# Reading a minibinder's interface with bacterial xanthine dehydrogenase

A phenylalanine stands out from a helix of bacterial xanthine dehydrogenase, its aromatic ring flanked by arginines, a lysine and a methionine. What should an 85-residue minibinder offer a surface that is part greasy and part positively charged? Every structure and binding outcome here is computed, and none has been measured in the laboratory.

Target sequence: MNTLHRINELLAQDEMICLATIIESSLADLPVGSKTIILRNGIMEGPLIASELESEVRADALQVFSDREKQLIDYPGNIRIFFDIITSDLKLVICGAGHVAVPLARFARETGFNVTVIDDRPDFAHPARFPGCEVITEDFVPALHSIAANPTTYFVVITRGHEHDAECLQEILSKESEAAYVVGLIGSRRRVSFVVKMLAAQCIRKNRLDNLFTPIGLPIGAESPEEIGISILGELICVRKKGAEQARTLRRSIGVGL

Starting binder sequence: GLMERIKEYLEKVRGTKYYKVLKELFERIQELAEEVANGNGNEEVDQALQQVADRLLEIFHDAHANNEPDAVQLIELLFQMLIDI

Predicted complex (target, then binder):
């Protein structure tokens, strides 16, 4: 069918794909404009499957996935192929650039998210700490006001203090459109409950409050910043792959066993 | 700080129907916070704190409906006091 339609189907499963387009060719069975889709697992869809180039193209595409950069590569037979990486519009917005944010941003980047990190402190919201991420050094509310929520946007609120956490959640949960995922609030069950009630007093819609994931992360006993980052990422992946309702079911199941 | 702001807004609502109930809730939060700080936090203390929060929410809806911005602000400060526990 239409290559663009097939790309959209594959990206609905939240995959990163490589698109190989022939831009020069002496071979009649591989005309200019021919497109082959290559997945990270090496599965290919398109005319290069049955060609003598199949092995070389697969290997080059896997390198392009690793480098995350478009490549133009020459092959025998006067074949020139343009490799492009196409990702979903998955966006992770991390509010707070503390110790948990660093490993979380790295793990999220490696699993297909476009990551934005916000903190008002320049030493923390520093690009060198977040390679490959967008870094916004601004007050949380103005920065969040400029960011749209939609079904491919994920918000993680892990600021330095409960006042900033509440401000972020108020802005995020008040947005016109609902995000795929909102998680926040580190702290005791009691403290989390009071913040949620305060948000309710501020006229946040009840369904948005019911959909908030809190406390932060899957309850797996995480203690280190990396382990906490993993606990958040595990839930993110569950929402992406299985949906938010399945992630809520998972969280409740683990919480009961604790 | 927060305590100074709470006391300021208590004075601003002194002439309203909200003064007595919000002053009592403020004092109740102080009492419960002291129990938590002394290591006496338990299920009963937690339940009492939740009852205070529920009561604050009820009064907030009333104060908001009656266009009482000083009472609304005081309730928000009392919520912050609860969060700080």
């Amino acid at each position: 069918m239409n290559t663009l339609h097939r790309i959209n189907e594959l990206l609905a499963q939240d995959e990163m794909i490589c698109l190989a387009t022939i831009i020069e060719s002496s071979l009649a069975d591989l005309p200019v404009g021919s497109k082959t889709i290559i997945l990270r697992n090496g599965i290919m869809e398109g005319p290069l499957i049955a060609s003598e180039l199949e092995s070389e193209v697969r290997a080059d595409a896997l390198q392009v996935f690793s480098d995350r950069e478009k490549q133009l590569i020459d092959y025998p037979g006067n074949i020139r192929i343009f490799f492009d990486i196409i990702t979903s519009d998955l966006k992770l917005v991390i509010c707070g650039a503390g110790h948990v944010a660093v490993p979380l941003a790295r793990f999220a980047r490696e699993t297909g998210f476009n990551v934005t990190v916000i903190d008002d402190r320049p030493d923390f919201a520093h690009p060198a700490r977040f390679p490959g991420c967008e870094v916004i050094t601004e007050d949380f509310v103005p920065a969040l006001h400029s960011i749209a929520a939609n079904p491919t946007t994920y918000f993680v609120v892990i600021t330095r203090g409960h006042e900033h956490d509440a401000e972020c959640l108020q802005e995020i949960l008040s947005k016109e459109s609902e995000a795929a995922y909102v998680v926040g609030l580190i702290g005791s069950r009691r403290r989390v409950s009071f913040v949620v009630k305060m948000l309710a007093a501020q006229c946040i819609r009840k369904n948005r409050l019911d959909n908030l994931f809190t406390p932060i992360g899957l309850p797996i006993g995480a203690e280190s910043p990396e382990e906490i980052g993993i606990s958040i990422l595990g839930e993110l992946i569950c929402v992406r792959k299985k949906g938010a309702e399945q992630a809520r079911t998972l969280r409740r199941s683990i919480g009961v066993g604790l | 700080g927060l305590m100074e702001r709470i006391k300021e807004y208590l004075e601003k609502v002194r002439g309203t129907k909200y003064y007595k109930v919000l002053k009592e809730l403020f004092e109740r939060i102080q009492e419960l916070a002291e129990e938590v700080a002394n290591g006496n936090g338990n299920e009963e203390v937690d339940q009492a704190l939740q009852q205070v929060a529920d009561r604050l929410l009820e009064i907030f809806h009333d104060a908001h409906a009656n266009n009482e911005p000083d009472a609304v602000q005081l309730i928000e400060l009392l919520f912050q006091m609860l969060i700080d526990i």

That phenylalanine is the target's Phe194, and the starting binder faces it with helices 3 and 4. Each trial mutates the running best, which at first is this starting design.

## 1. Leu49→Ile

The binder's Leu49, on helix 3, rests against the target's Phe194. Does Leu49→Ile favour or disfavour binding?

Prediction: It disfavours binding, and leucine stays.

The variant cannot be placed reliably on the target, so its contacts are unknown. Isoleucine is as large as leucine but branches closer to the backbone, which suggests that shape matters beside the ring.

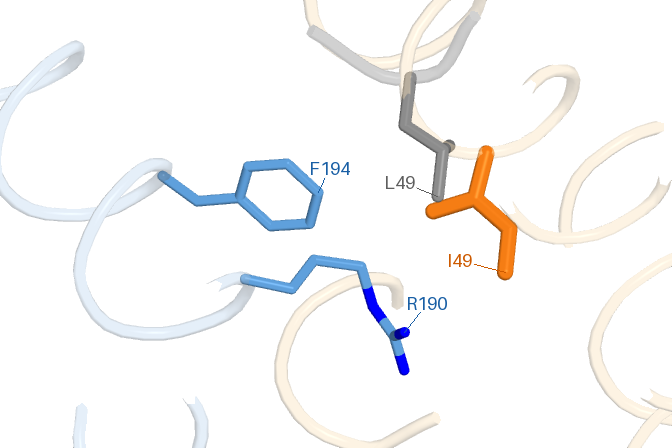
Leu49→Ile, with the old side chain in gray, the new one in orange and the target's Arg190 and Phe194 in blue. These views use one predicted model apiece and draw its polar contacts as dashes; the discussion ignores those that don't recur across predictions.

## 2. Gly41→Asp

Gly41 lies in a binder loop and makes no lasting contact with the target. What is your best estimate: does Gly41→Asp strengthen, weaken or preserve binding?

Prediction: It strengthens binding, by this estimate, and Asp41 is carried forward.

The new carboxylate forms a salt bridge with the target's Arg190, already a partner of the binder's Asp46. The gain probably comes from answering that positive charge more fully.

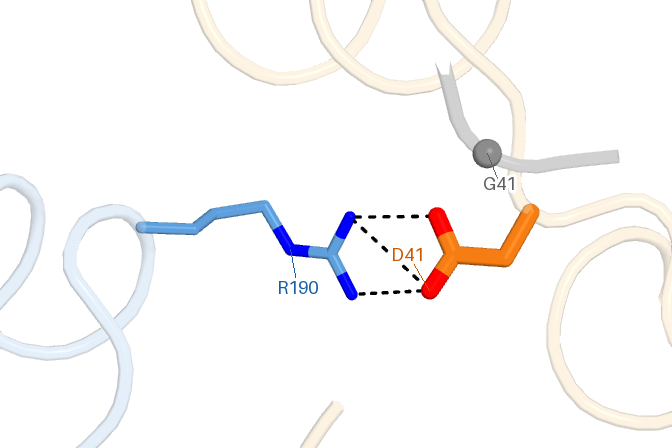
Gly41→Asp beside the target's Arg190.

## 3. Gln80→Asn

On binder helix 4, Gln80 grazes the target's His162 and Glu163. How would you describe the impact of Gln80→Asn on binding?

Prediction: Negligible, most likely. The running best keeps Gln80.

The shorter amide brushes the same residues, along with the target's Met198. Contacts this light seem to contribute little at either length.

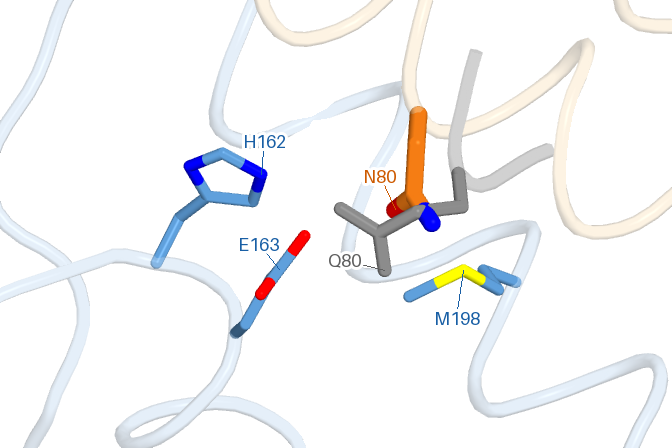
Gln80→Asn with the target's His162, Glu163 and Met198.

## 4. Glu76→Met

Glu76, also on binder helix 4, only just reaches the target's Gln202. Is the Glu76→Met variant a weaker or stronger partner?

Prediction: Stronger, it appears, and Met76 joins the running best.

Methionine settles against the target's Met198 and Gln202. A flexible, nonpolar side chain plausibly suits this patch better than a carboxylate, which is costly to withdraw from water without a positive partner.

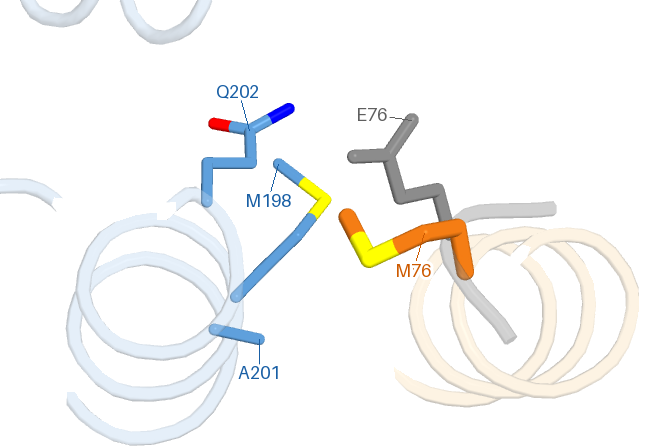
Glu76→Met with the target's Met198, Ala201 and Gln202.

## 5. Leu57→Val

Leu57 of binder helix 3 leans on the target's Ala201. How does the Leu57→Val variant bind compared with the running best?

Prediction: It is expected to bind about as well, so the running best is unchanged.

Valine meets the target's Lys197 as well as Ala201. Nearby, the binder's Phe60 gains contact with the target's Gln202, while the binder's His64 loses contact with the target's Cys203. These shifts may roughly cancel.

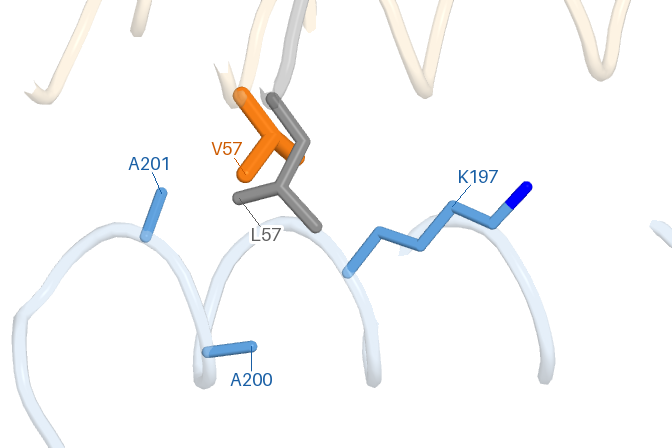
Leu57→Val with the target's Lys197, Ala200 and Ala201.

## 6. Glu34→Pro

Glu34 sits on binder helix 2, with no consistent target contact. Would you expect Glu34→Pro to favour or disfavour binding?

Prediction: It does neither, and Glu34 remains.

Proline does not engage the target either, and the binder's His64 again parts from the target's Cys203. Distance from the interface may explain the tolerance. Proline often disrupts helices, however, and this result does not establish that the fold is equally stable.

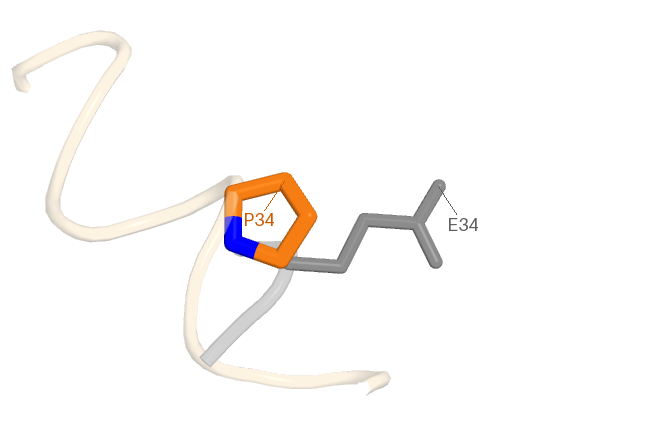
Glu34→Pro, with no target residue near enough to be drawn.

## 7. Phe79→Asp

Phe79, on binder helix 4, lies against the target's Lys197 and Met198. By your estimate, does Phe79→Asp strengthen, weaken or preserve binding?

Prediction: It weakens binding greatly, by this estimate. Phe79 is kept.

No dependable bound arrangement emerges. An acid might look attractive beside a lysine, but much of lysine's side chain is hydrocarbon. The ring probably covers that stalk and the neighbouring methionine, whereas aspartate would leave a gap and put a charge in nonpolar surroundings.

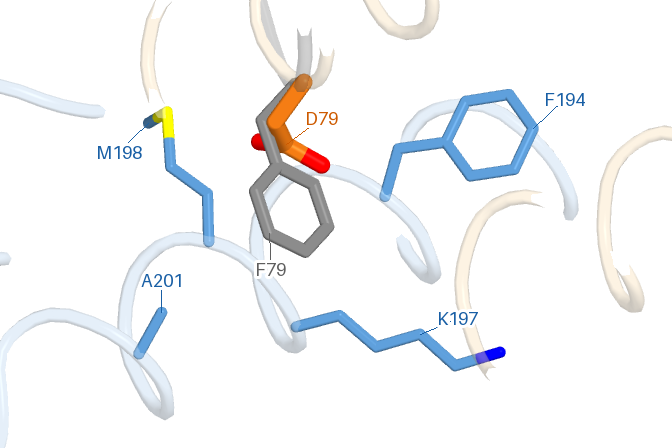
Phe79→Asp laid onto the earlier design's pose, with the target's Phe194, Lys197, Met198 and Ala201.

## 8. Asp41→Tyr + Leu49→Val + Leu82→Phe

The binder's Asp41 pairs with the target's Arg190. Its Leu49 touches that arginine and the target's Phe194, and its Leu82, on helix 4, meets the same ring. What impact does Asp41→Tyr + Leu49→Val + Leu82→Phe have on binding?

Prediction: Strongly negative, most likely. None of these mutations is retained.

The modelled complex is too uncertain to show new contacts. Tyrosine lacks the charge for a salt bridge, and shrinking one leucine while enlarging the other may spoil the fit around Phe194. We cannot tell how much each mutation costs.

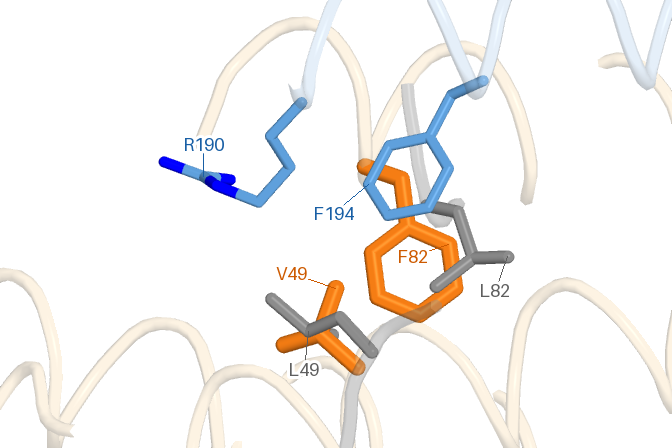
Leu49→Val + Leu82→Phe with the target's Arg190 and Phe194.

## 9. Asp84→Ala

Near the end of binder helix 4, Asp84 skims the target's His162 and Arg191. Does Asp84→Ala make a weaker or stronger partner?

Prediction: Apparently neither, and Asp84 stays.

Alanine keeps the same glancing contacts, while the binder's His64 loses touch with the target's Cys203. An acid near an arginine need not form a salt bridge, and this charge seems dispensable.

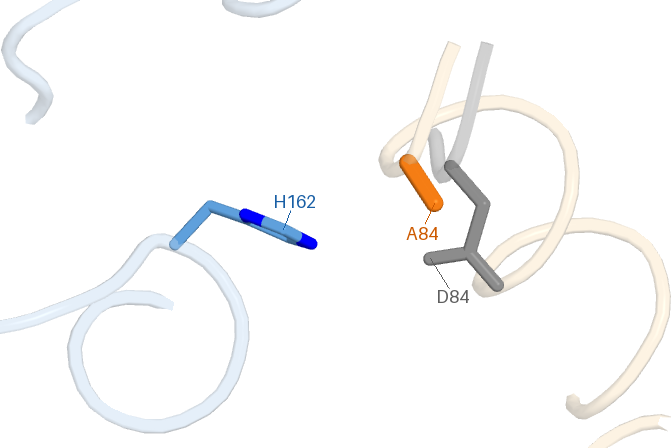
Asp84→Ala near the target's His162.

## 10. Val36→Asp + Phe60→Ile + Leu82→Tyr

Val36, on binder helix 2, lightly touches the target's Arg190. The binder's Phe60, on helix 3, sits against the target's Ala201, and its Leu82 against the target's Phe194. How does Val36→Asp + Phe60→Ile + Leu82→Tyr compare with the running best?

Prediction: It is expected to bind far more weakly, and is set aside.

There is no trustworthy placement to inspect. Aspartate may unsettle helix 2, isoleucine may fit helix 3 poorly, or tyrosine may crowd Phe194. Trial 8 also puts an aromatic ring at binder position 82, which raises suspicion, but neither trial isolates it.

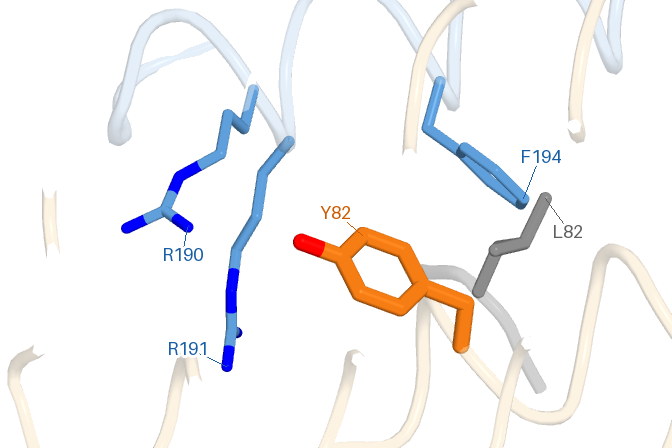
Leu82→Tyr with the target's Arg190, Arg191 and Phe194.

## 11. Phe60→Gly

In the running best, the ring of Phe60 rests on the target's Ala201. Does Phe60→Gly favour or disfavour binding?

Prediction: It favours binding, and this variant becomes the running best.

Glycine hardly reaches Ala201, but its neighbours adjust. The binder's His61 gains a hydrogen bond to the backbone of the target's Ala200. The binder's Met76 and Phe79 both close onto Ala201, although Met76 leaves the target's Met198. Removing the bulky ring may let the surfaces sit closer, outweighing glycine's usual cost in a helix.

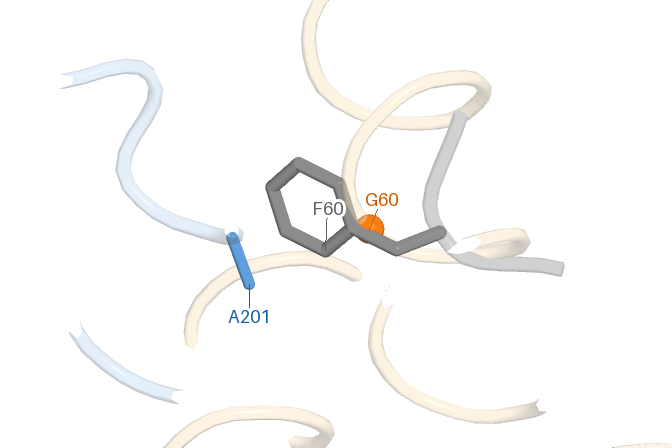
Phe60→Gly opposite the target's Ala201.

## 12. Gly1→Ser

Gly1, at the binder's amino terminus, has no persistent contact with the target. Would you estimate that Gly1→Ser strengthens, weakens or preserves binding?

Prediction: It preserves binding, by this estimate. Gly1 remains.

Serine finds no target partner either, so its hydroxyl presumably just faces water.

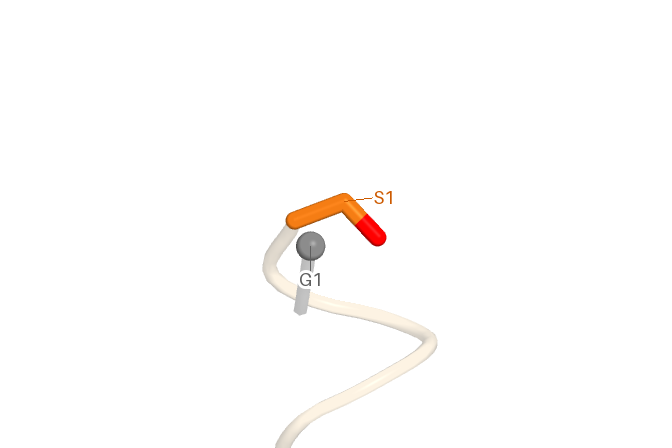
Gly1→Ser, with no target residue close enough to appear.

## 13. Glu27→Lys + Leu57→Val + Gly60→Ala

Glu27, on binder helix 2, makes no regular target contact. The binder's Leu57 now lies against the target's Ala200 and Ala201, and its Gly60 brushes the latter. How would you describe the impact of Glu27→Lys + Leu57→Val + Gly60→Ala?

Prediction: Positive, most likely, and all three mutations are carried forward.

Lys27 stays clear of the target, Val57 adds the target's Lys197 to leucine's contacts, and Ala60 fits against Ala201. Alanine may restore some packing and steady the helix without phenylalanine's bulk. Valine alone makes little difference in trial 5, but there its neighbour is Phe60, so no single mutation can take the credit here.

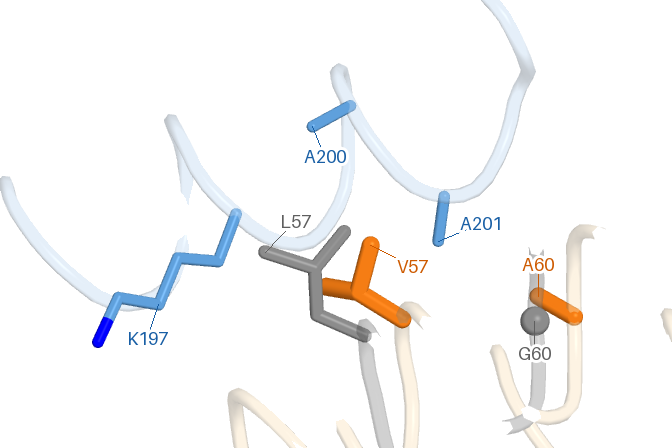
Leu57→Val + Gly60→Ala with the target's Lys197, Ala200 and Ala201.

## 14. Gln51→Ala

Gln51 belongs to binder helix 3 but has no sustained contact with the target. Is the Gln51→Ala variant a weaker or stronger partner?

Prediction: Neither, it appears, and Gln51 is kept.

Alanine is equally uninvolved. Even on an interface helix some positions point away from the target, and this is probably one.

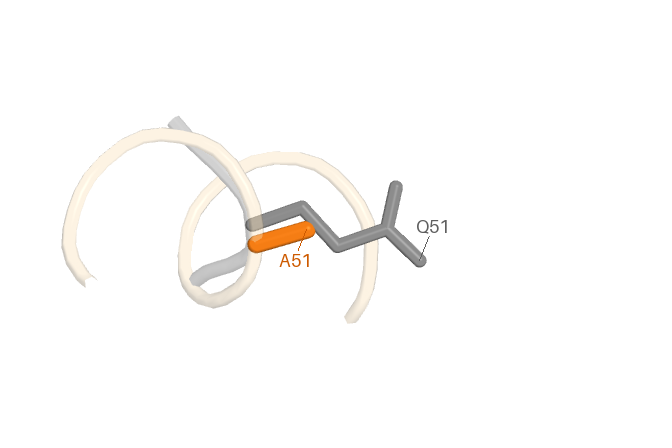
Gln51→Ala, with no target residue within drawing range.

## What does this target want from a binder?

The best design overall comes from trial 13 and is predicted to bind far better than the start, from which it differs by Glu27→Lys + Gly41→Asp + Leu57→Val + Phe60→Ala + Glu76→Met.

Final binder sequence: GLMERIKEYLEKVRGTKYYKVLKELFKRIQELAEEVANGNDNEEVDQALQQVADRLVEIAHDAHANNEPDAVQLIMLLFQMLIDI

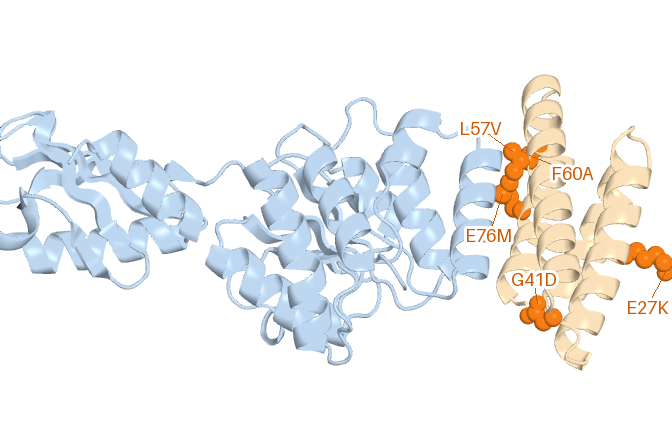
The whole final complex, with the target in pale blue, the binder in pale orange and the side chains that differ from the start as orange spheres.

The predictions favour a closely fitted nonpolar centre. The binder's Leu49, Ala53, Leu82 and Ile83 surround the target's Phe194. Ile83 also reaches the target's His162, Arg191, Val195 and Met198, and its backbone hydrogen-bonds to Arg191. Alongside, the binder's aromatic Phe79 covers the target's Lys197, Met198 and Ala201.

Around that centre, they favour acids placed to form salt bridges: the binder's Asp41 and Asp46 with the target's Arg190, and its Asp54 with the target's Lys197. The binder's Gln50 adds hydrogen bonds to the target's Ser193 and Lys197.

Near the target's Ala201, they favour a small residue at binder position 60, leucine or valine at 57, and methionine over glutamate at 76. In this arrangement, the binder's His61 and His64 hydrogen-bond to the target's backbone at Ala200 and Ala201, respectively.

The single mutations tried at binder positions 1, 34, 51, 80 and 84 leave predicted binding about the same. The predictions argue against isoleucine at 49, aspartate at 79 and a bulky ring at 60. More tentatively, because the evidence comes only from combined mutations, they also argue against replacing the binder's Leu82 with an aromatic residue.